# Reading a nanobody interface on a sigma subunit

The target was the RNA polymerase sigma subunit from Sphingomonas, possibly just one domain of it, and the binder was a 116-residue nanobody. All structures here were computed, and every outcome reflects a prediction rather than a measured affinity. Residues are numbered sequentially along each chain, not by an antibody scheme.

Target: MRCDPELRRIRRAIARLPHAQRMVFEAARFEDLKNEEIAERMGLEVAEVEALLVKALGSIFRVMDAPPRPWWRFW

Starting design: QVQLQESGGGLVQAGGSLRLSCAASGNISSGYIMGWYRQAPGKEREFVAGIHRTLTFYADSVKGRFTISRDNAKNTVYLQMNSLKPEDTAVYYCAAISLRNLRTYWGQGTQVTVSS

Co-folded model of the target and the binder:
């Protein structure tokens, strides 16, 4: 339906997350799990889950700083 | 569909403070990542601060000076800006990212001008 450059960049950022970051982000996103529940599921402390989410969400926020320039526009 | 409305911008002297508000038309609790971005004249848009549930995130340039918060009852996100510098002058935009479908929503922007 919508071919949004921001959406494509956000999806790519998620796909490129390191494994642990992606796991906690996907659990929060799709399963609406609380951080305590994610921590129990992954065998981590709650603080570790929070640190991973901060890194994952930070990567996603940074994608929206500026749209990437089309490669063909540099010439 | 979410509509965002910023307010609270204005003119302030360096060292001063402002509080920006972003009122949302839809429920923005745990289903959205909320953030503030800014764009100075002649520069590209850059991330300022973000919030999801109780987790907060800041650009290095504003860390320790700006605080993002939310009031779920008012469906509003705030940006408290302290110790303002002339380089903080920009149009500030509120943004939302839906966790469900990853769509992004932007407010219209509010001007912040910090005079030396």

The nanobody began against a largely helical surface. CDR1 and CDR2 covered the target's Leu57 and Phe61, while CDR3 reached its Ile10, Ile14, Phe25 and Arg29. The framework also took part, meeting target Glu6, Phe61 and Met64.

## Trial 1: I33Y

I33Y, in CDR1, was disfavored by the calculation. Tyrosine lay against target Leu57 and Phe61, just as isoleucine had, so the contacts did not explain the loss. A compact aliphatic side chain may simply fit this hydrophobic spot better.

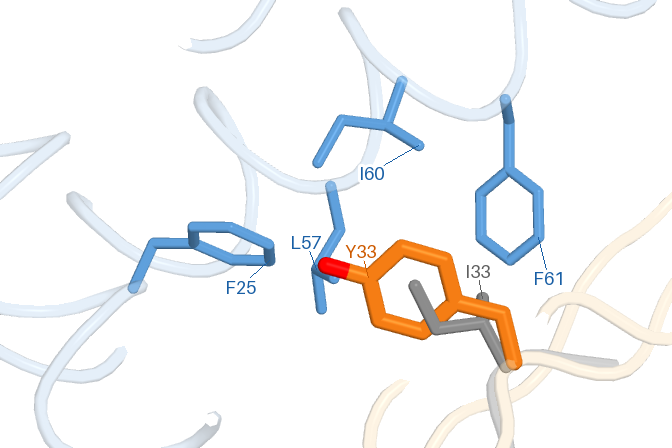
I33Y near target Phe25, Leu57, Ile60 and Phe61, with the old side chain gray, the new one orange and target residues blue. Here and below, any dashes link polar atoms that lie close in one sampled model; some don't hold up in repeat predictions, and the text doesn't count them.

## Trial 2: L99F

L99F, in CDR3, left predicted affinity about the same. Phenylalanine kept leucine's contact with target Phe25 and the backbone hydrogen bond to Arg29, and also leaned against Arg29 and Leu57. The site apparently had room for a ring without rewarding it, and Leu99 stayed.

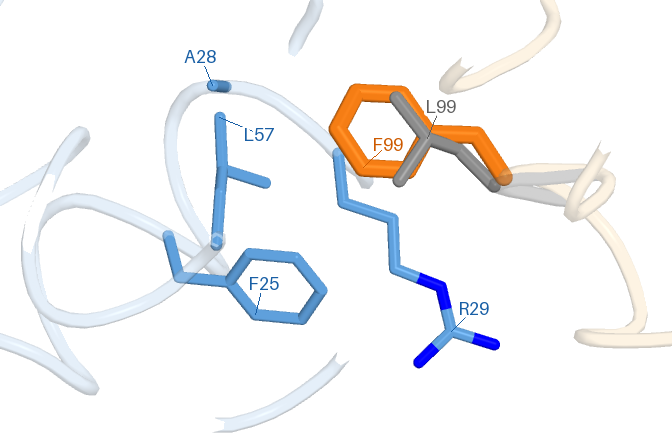
L99F with target Phe25, Ala28, Arg29 and Leu57.

## Trial 3: G35H

With G35H, in CDR1, the design ranked far worse. Glycine had only grazed target Phe61, and the histidine variant could not be placed reliably. Having no side chain at this position probably left space that the target's ring needed.

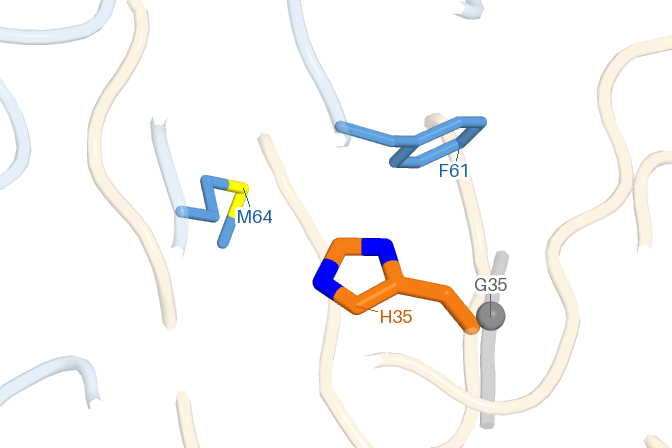
G35H with target Phe61 and Met64.

## Trial 4: R103I

The CDR3 substitution R103I made no appreciable difference to the ranking. It removed a positive charge near target Arg2, but isoleucine found no lasting partner. Elsewhere, binder Ile97 lost its contacts and Thr104 its hydrogen bond to target Glu6, perhaps offsetting any relief from repulsion. Arg103 was retained.

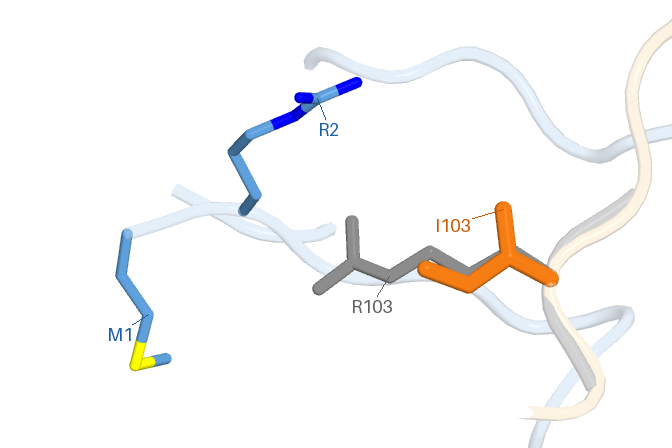
R103I with target Met1 and Arg2.

## Trial 5: N101Y

Predicted affinity decreased sharply with N101Y, also in CDR3. Asparagine had merely brushed target Leu7, yet tyrosine left the complex without a dependable pose. So faint a contact could not account for this, though Asn101 may have helped shape the loop.

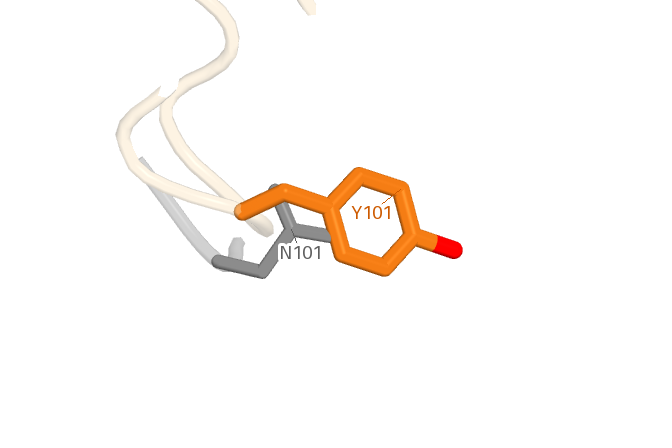
N101Y, with no target residue close enough to be drawn.

## Trial 6: L99G

L99G was inferior by the score. The backbone hydrogen bond to target Arg29 survived, but the contact with Phe25 disappeared, as did the salt bridge from binder Arg45 to target Glu6. Since phenylalanine had been tolerated, position 99 seemed to need a hydrophobic side chain of some size.

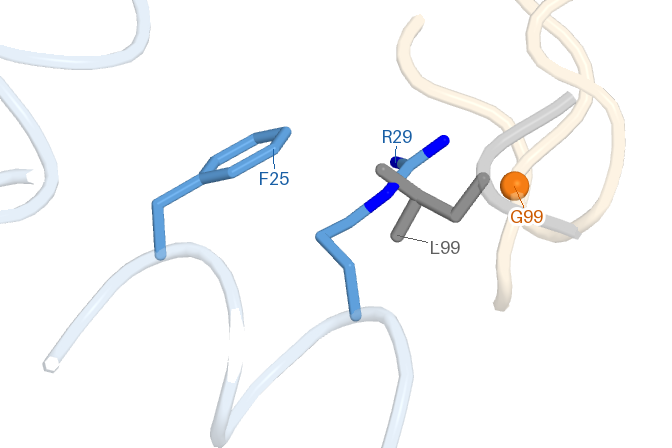
L99G with target Phe25 and Arg29.

## Trial 7: I97P

I97P, at the start of CDR3, was predicted to impair binding severely. Isoleucine had rested against target Ile10 and Met64, whereas proline yielded no trustworthy arrangement. Proline restricts the backbone and lacks an amide hydrogen, so it may have distorted the base of the loop.

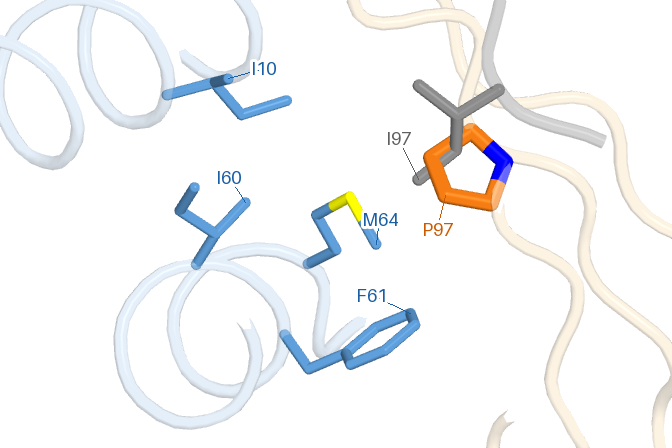
I97P with target Ile10, Ile60, Phe61 and Met64.

## Trial 8: L102V

Shortening a CDR3 side chain through L102V made the design rank worse. Leucine had nestled among target Ile10, Ile14 and Arg29, while valine only skimmed Arg29. It was probably too short to reach the hydrophobic pair.

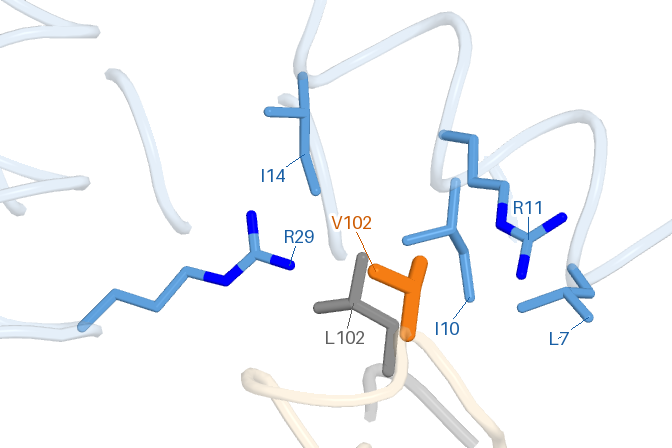
L102V with target Leu7, Ile10, Arg11, Ile14 and Arg29.

## Trial 9: L102F

The calculation disfavored L102F. Phenylalanine kept leucine's partners and added target Leu7 and Phe25, although binder Ile97 lost touch with target Ile10. Touching more of the target was not enough, which suggested that shape mattered here and that the ring displaced its neighbor.

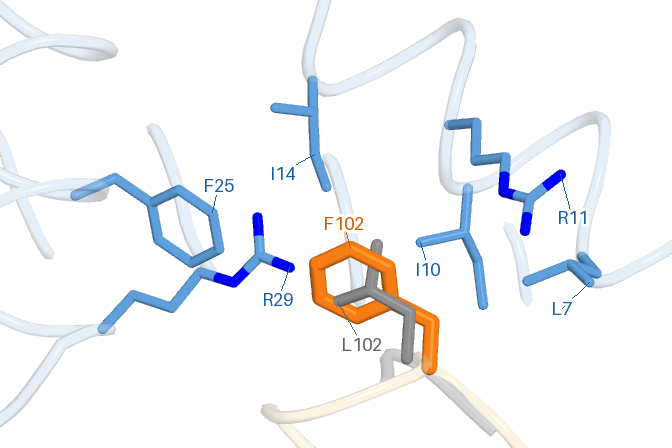
L102F with target Leu7, Ile10, Arg11, Ile14, Phe25 and Arg29.

## Trial 10: H52Y

H52Y, in CDR2, was predicted to improve binding, and this variant became the current lead. Both histidine and tyrosine sat against target Leu57, and binder Leu99 now also leaned on target Arg29. The larger ring may have covered the leucine more effectively, though the contacts changed little.

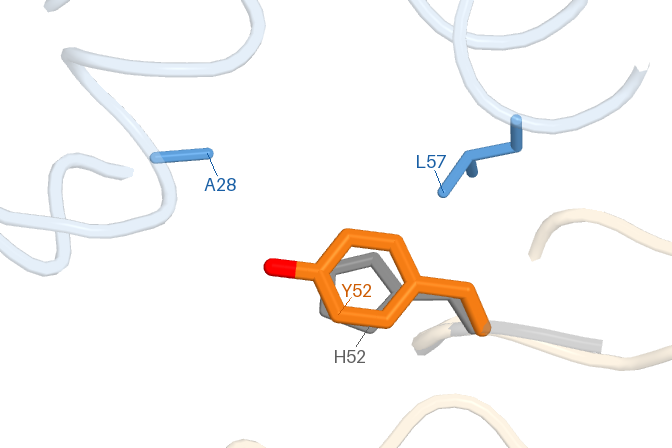
H52Y with target Ala28 and Leu57.

## Trial 11: Y52G

Y52G ranked far worse than the new lead. With the ring that had faced target Leu57 gone, no convincing pose emerged. Together with the previous trial, this suggested that position 52 needed bulk against that leucine, although glycine may also have loosened CDR2. Tyr52 was kept.

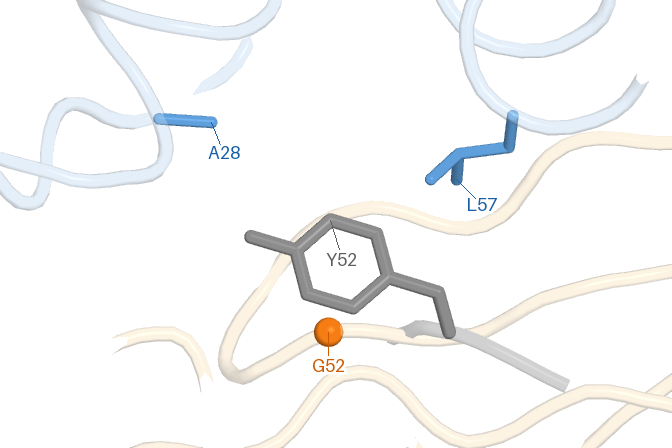
Y52G with target Ala28 and Leu57.

## Trial 12: G50T

Predicted affinity decreased with G50T, in CDR2. Glycine had lightly touched target Phe61, while threonine made no consistent contact and the nanobody shifted. Binder Tyr37 and Arg45 lost their hydrogen bonds to the target backbone, and Arg45 its salt bridge to target Glu6. New polar contacts with target Asp32 and Asn35 apparently did not compensate.

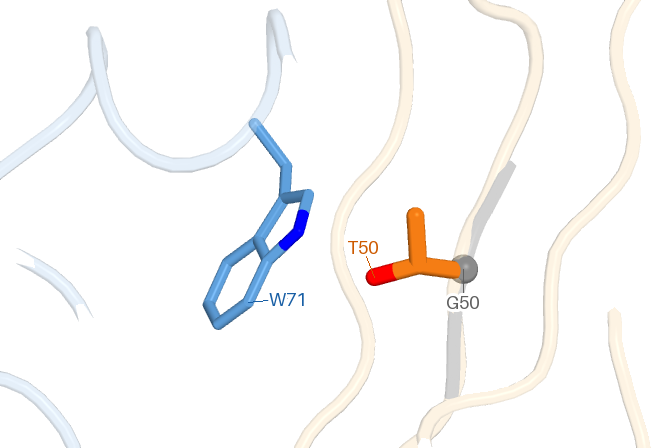
G50T with target Trp71, the old binder laid onto the new pose.

## Trial 13: G50E

G50E was strongly disfavored by the calculation, and the variant had no credible pose. Glutamate would have brought both bulk and charge beside target Phe61. Because neutral threonine had also lost ground, crowding was the likelier shared cause, with charge perhaps adding to it.

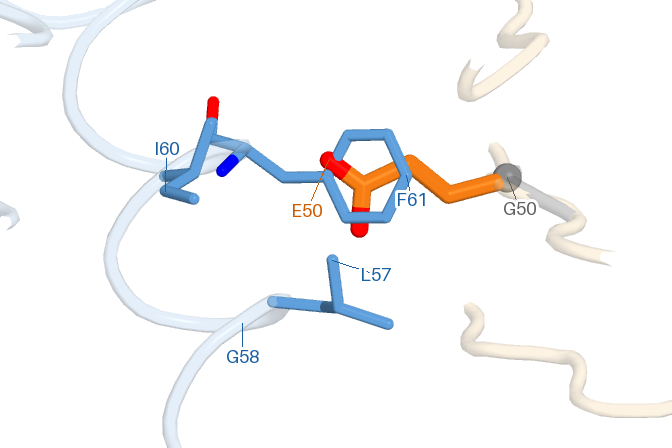
G50E laid onto the earlier design's pose, with target Leu57, Gly58, Ile60 and Phe61.

## Trial 14: R53Y

The CDR2 substitution R53Y proved inferior by the score. Arginine had formed a salt bridge with target Asp32 and a hydrogen bond to the backbone of Leu33. Tyrosine kept neither and only just reached Asp32, suggesting that this target loop called for a positively charged donor.

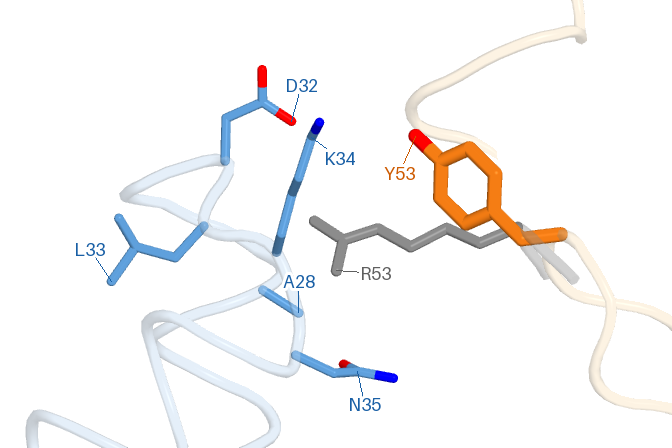
R53Y with target Ala28, Asp32, Leu33, Lys34 and Asn35.

## Trial 15: L102Y

L102Y was predicted to impair binding greatly. Tyrosine still met target Ile10 and Ile14, but exchanged Arg29 for Phe25. Beyond the awkward fit inferred for phenylalanine, its hydroxyl may have been costly to bury in these hydrophobic surroundings.

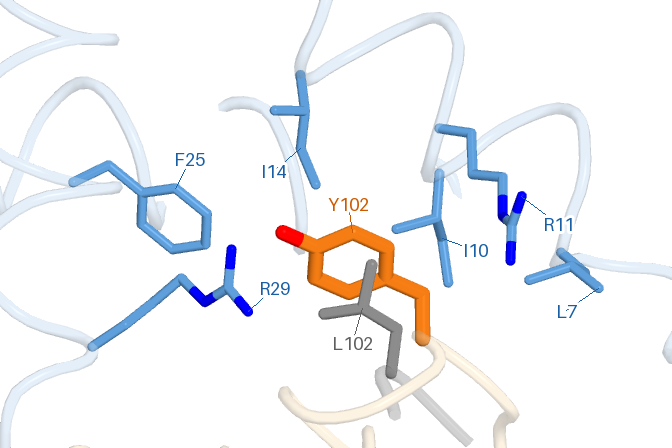
L102Y with target Leu7, Ile10, Arg11, Ile14, Phe25 and Arg29.

## Trial 16: I97L

Predicted affinity increased with I97L, which joined H52Y in the current lead. Leucine kept the contact with target Met64 but traded Ile10 for Phe61, and the pose shifted. Binder Tyr37 and Phe47 engaged target Arg62, while the salt bridge from binder Arg45 to target Glu6 was lost. Unlike proline, leucine preserved an ordinary backbone, and its branching probably suited the surface between target Phe61 and Met64.

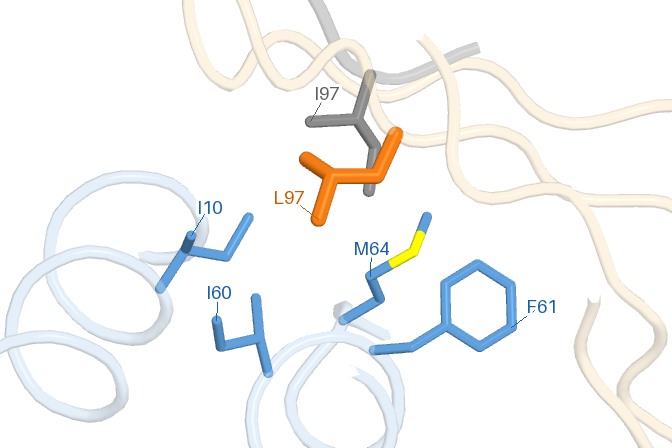
I97L with target Ile10, Ile60, Phe61 and Met64.

## Trial 17: L102M

Against this lead, L102M ranked worse. Leucine now touched target Leu7, Ile10, Ile14 and Arg29, and methionine retained only Ile14 and Arg29. With shorter, aromatic and unbranched replacements all disfavored, leucine's particular length and branching appeared to matter.

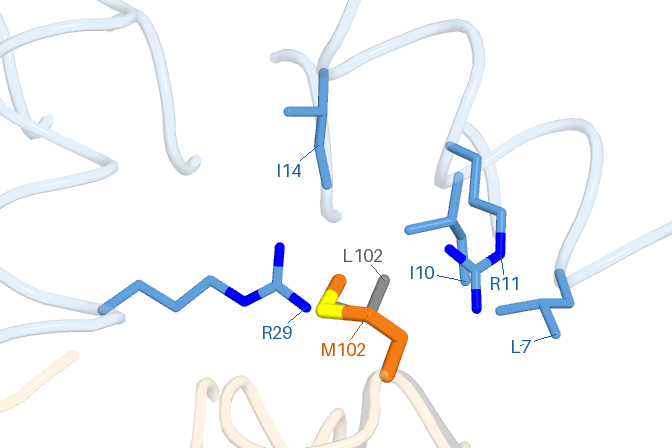
L102M with target Leu7, Ile10, Arg11, Ile14 and Arg29.

## Trial 18: F57R

F57R, in CDR2, was far inferior by the score. Phenylalanine had covered target Leu57, Gly58 and Phe61, but arginine held no stable contact. The nanobody moved, and its Tyr37 and Phe47 lost their hold on target Arg62. A flexible, charged side chain was presumably a poor match for this nonpolar helix face.

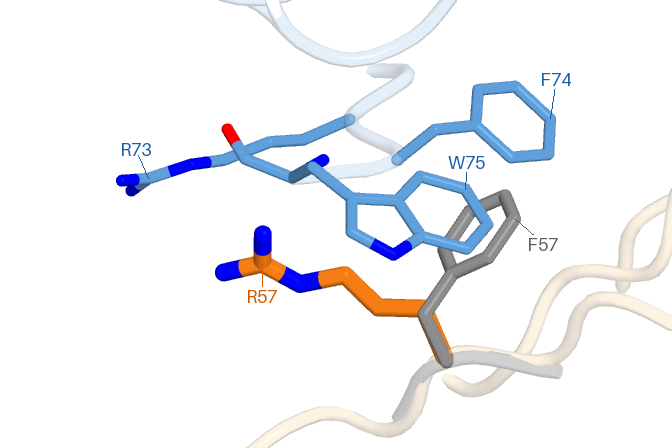
F57R with target Arg73, Phe74 and Trp75, the old binder laid onto the new pose.

## What this target wants from a binder

The best design carried H52Y and I97L. It ranked far better than the start, and its predicted interface was moderately confident.

Final design: QVQLQESGGGLVQAGGSLRLSCAASGNISSGYIMGWYRQAPGKEREFVAGIYRTLTFYADSVKGRFTISRDNAKNTVYLQMNSLKPEDTAVYYCAALSLRNLRTYWGQGTQVTVSS

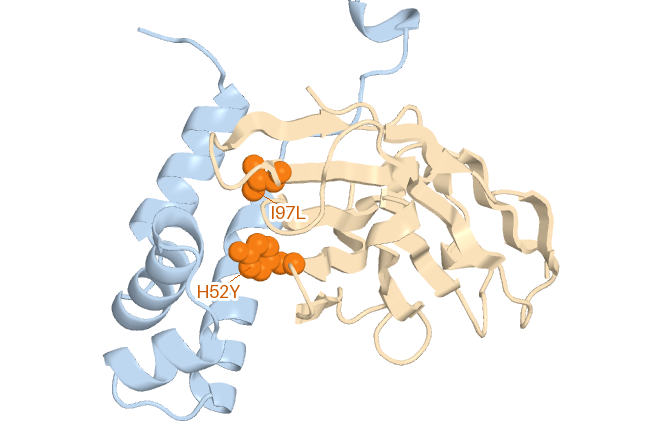
The final complex, with the target pale blue, the binder pale orange and side chains that differ from the start as orange spheres.

The predictions favored hydrophobic cover for the target's Leu57, Phe61 and Met64. On the binder, that meant aromatic rings at 52 and 57, isoleucine at 33 and leucine at 97. Framework Tyr37, Phe47 and Trp106 also contacted this region, but were never varied.

Elsewhere, the calculation preferred binder Leu102 against target Ile10 and Ile14, either leucine or phenylalanine at 99 against target Phe25, and arginine at 53 to pair with target Asp32.

The predictions argued against adding side chains at binder Gly35 or Gly50 beside target Phe61, against glycine at 52 or 99, and against proline at 97, arginine at 57 or tyrosine at 101. Larger rings at 33 and 102 were also disfavored, so a close fit seemed to count for more than added bulk.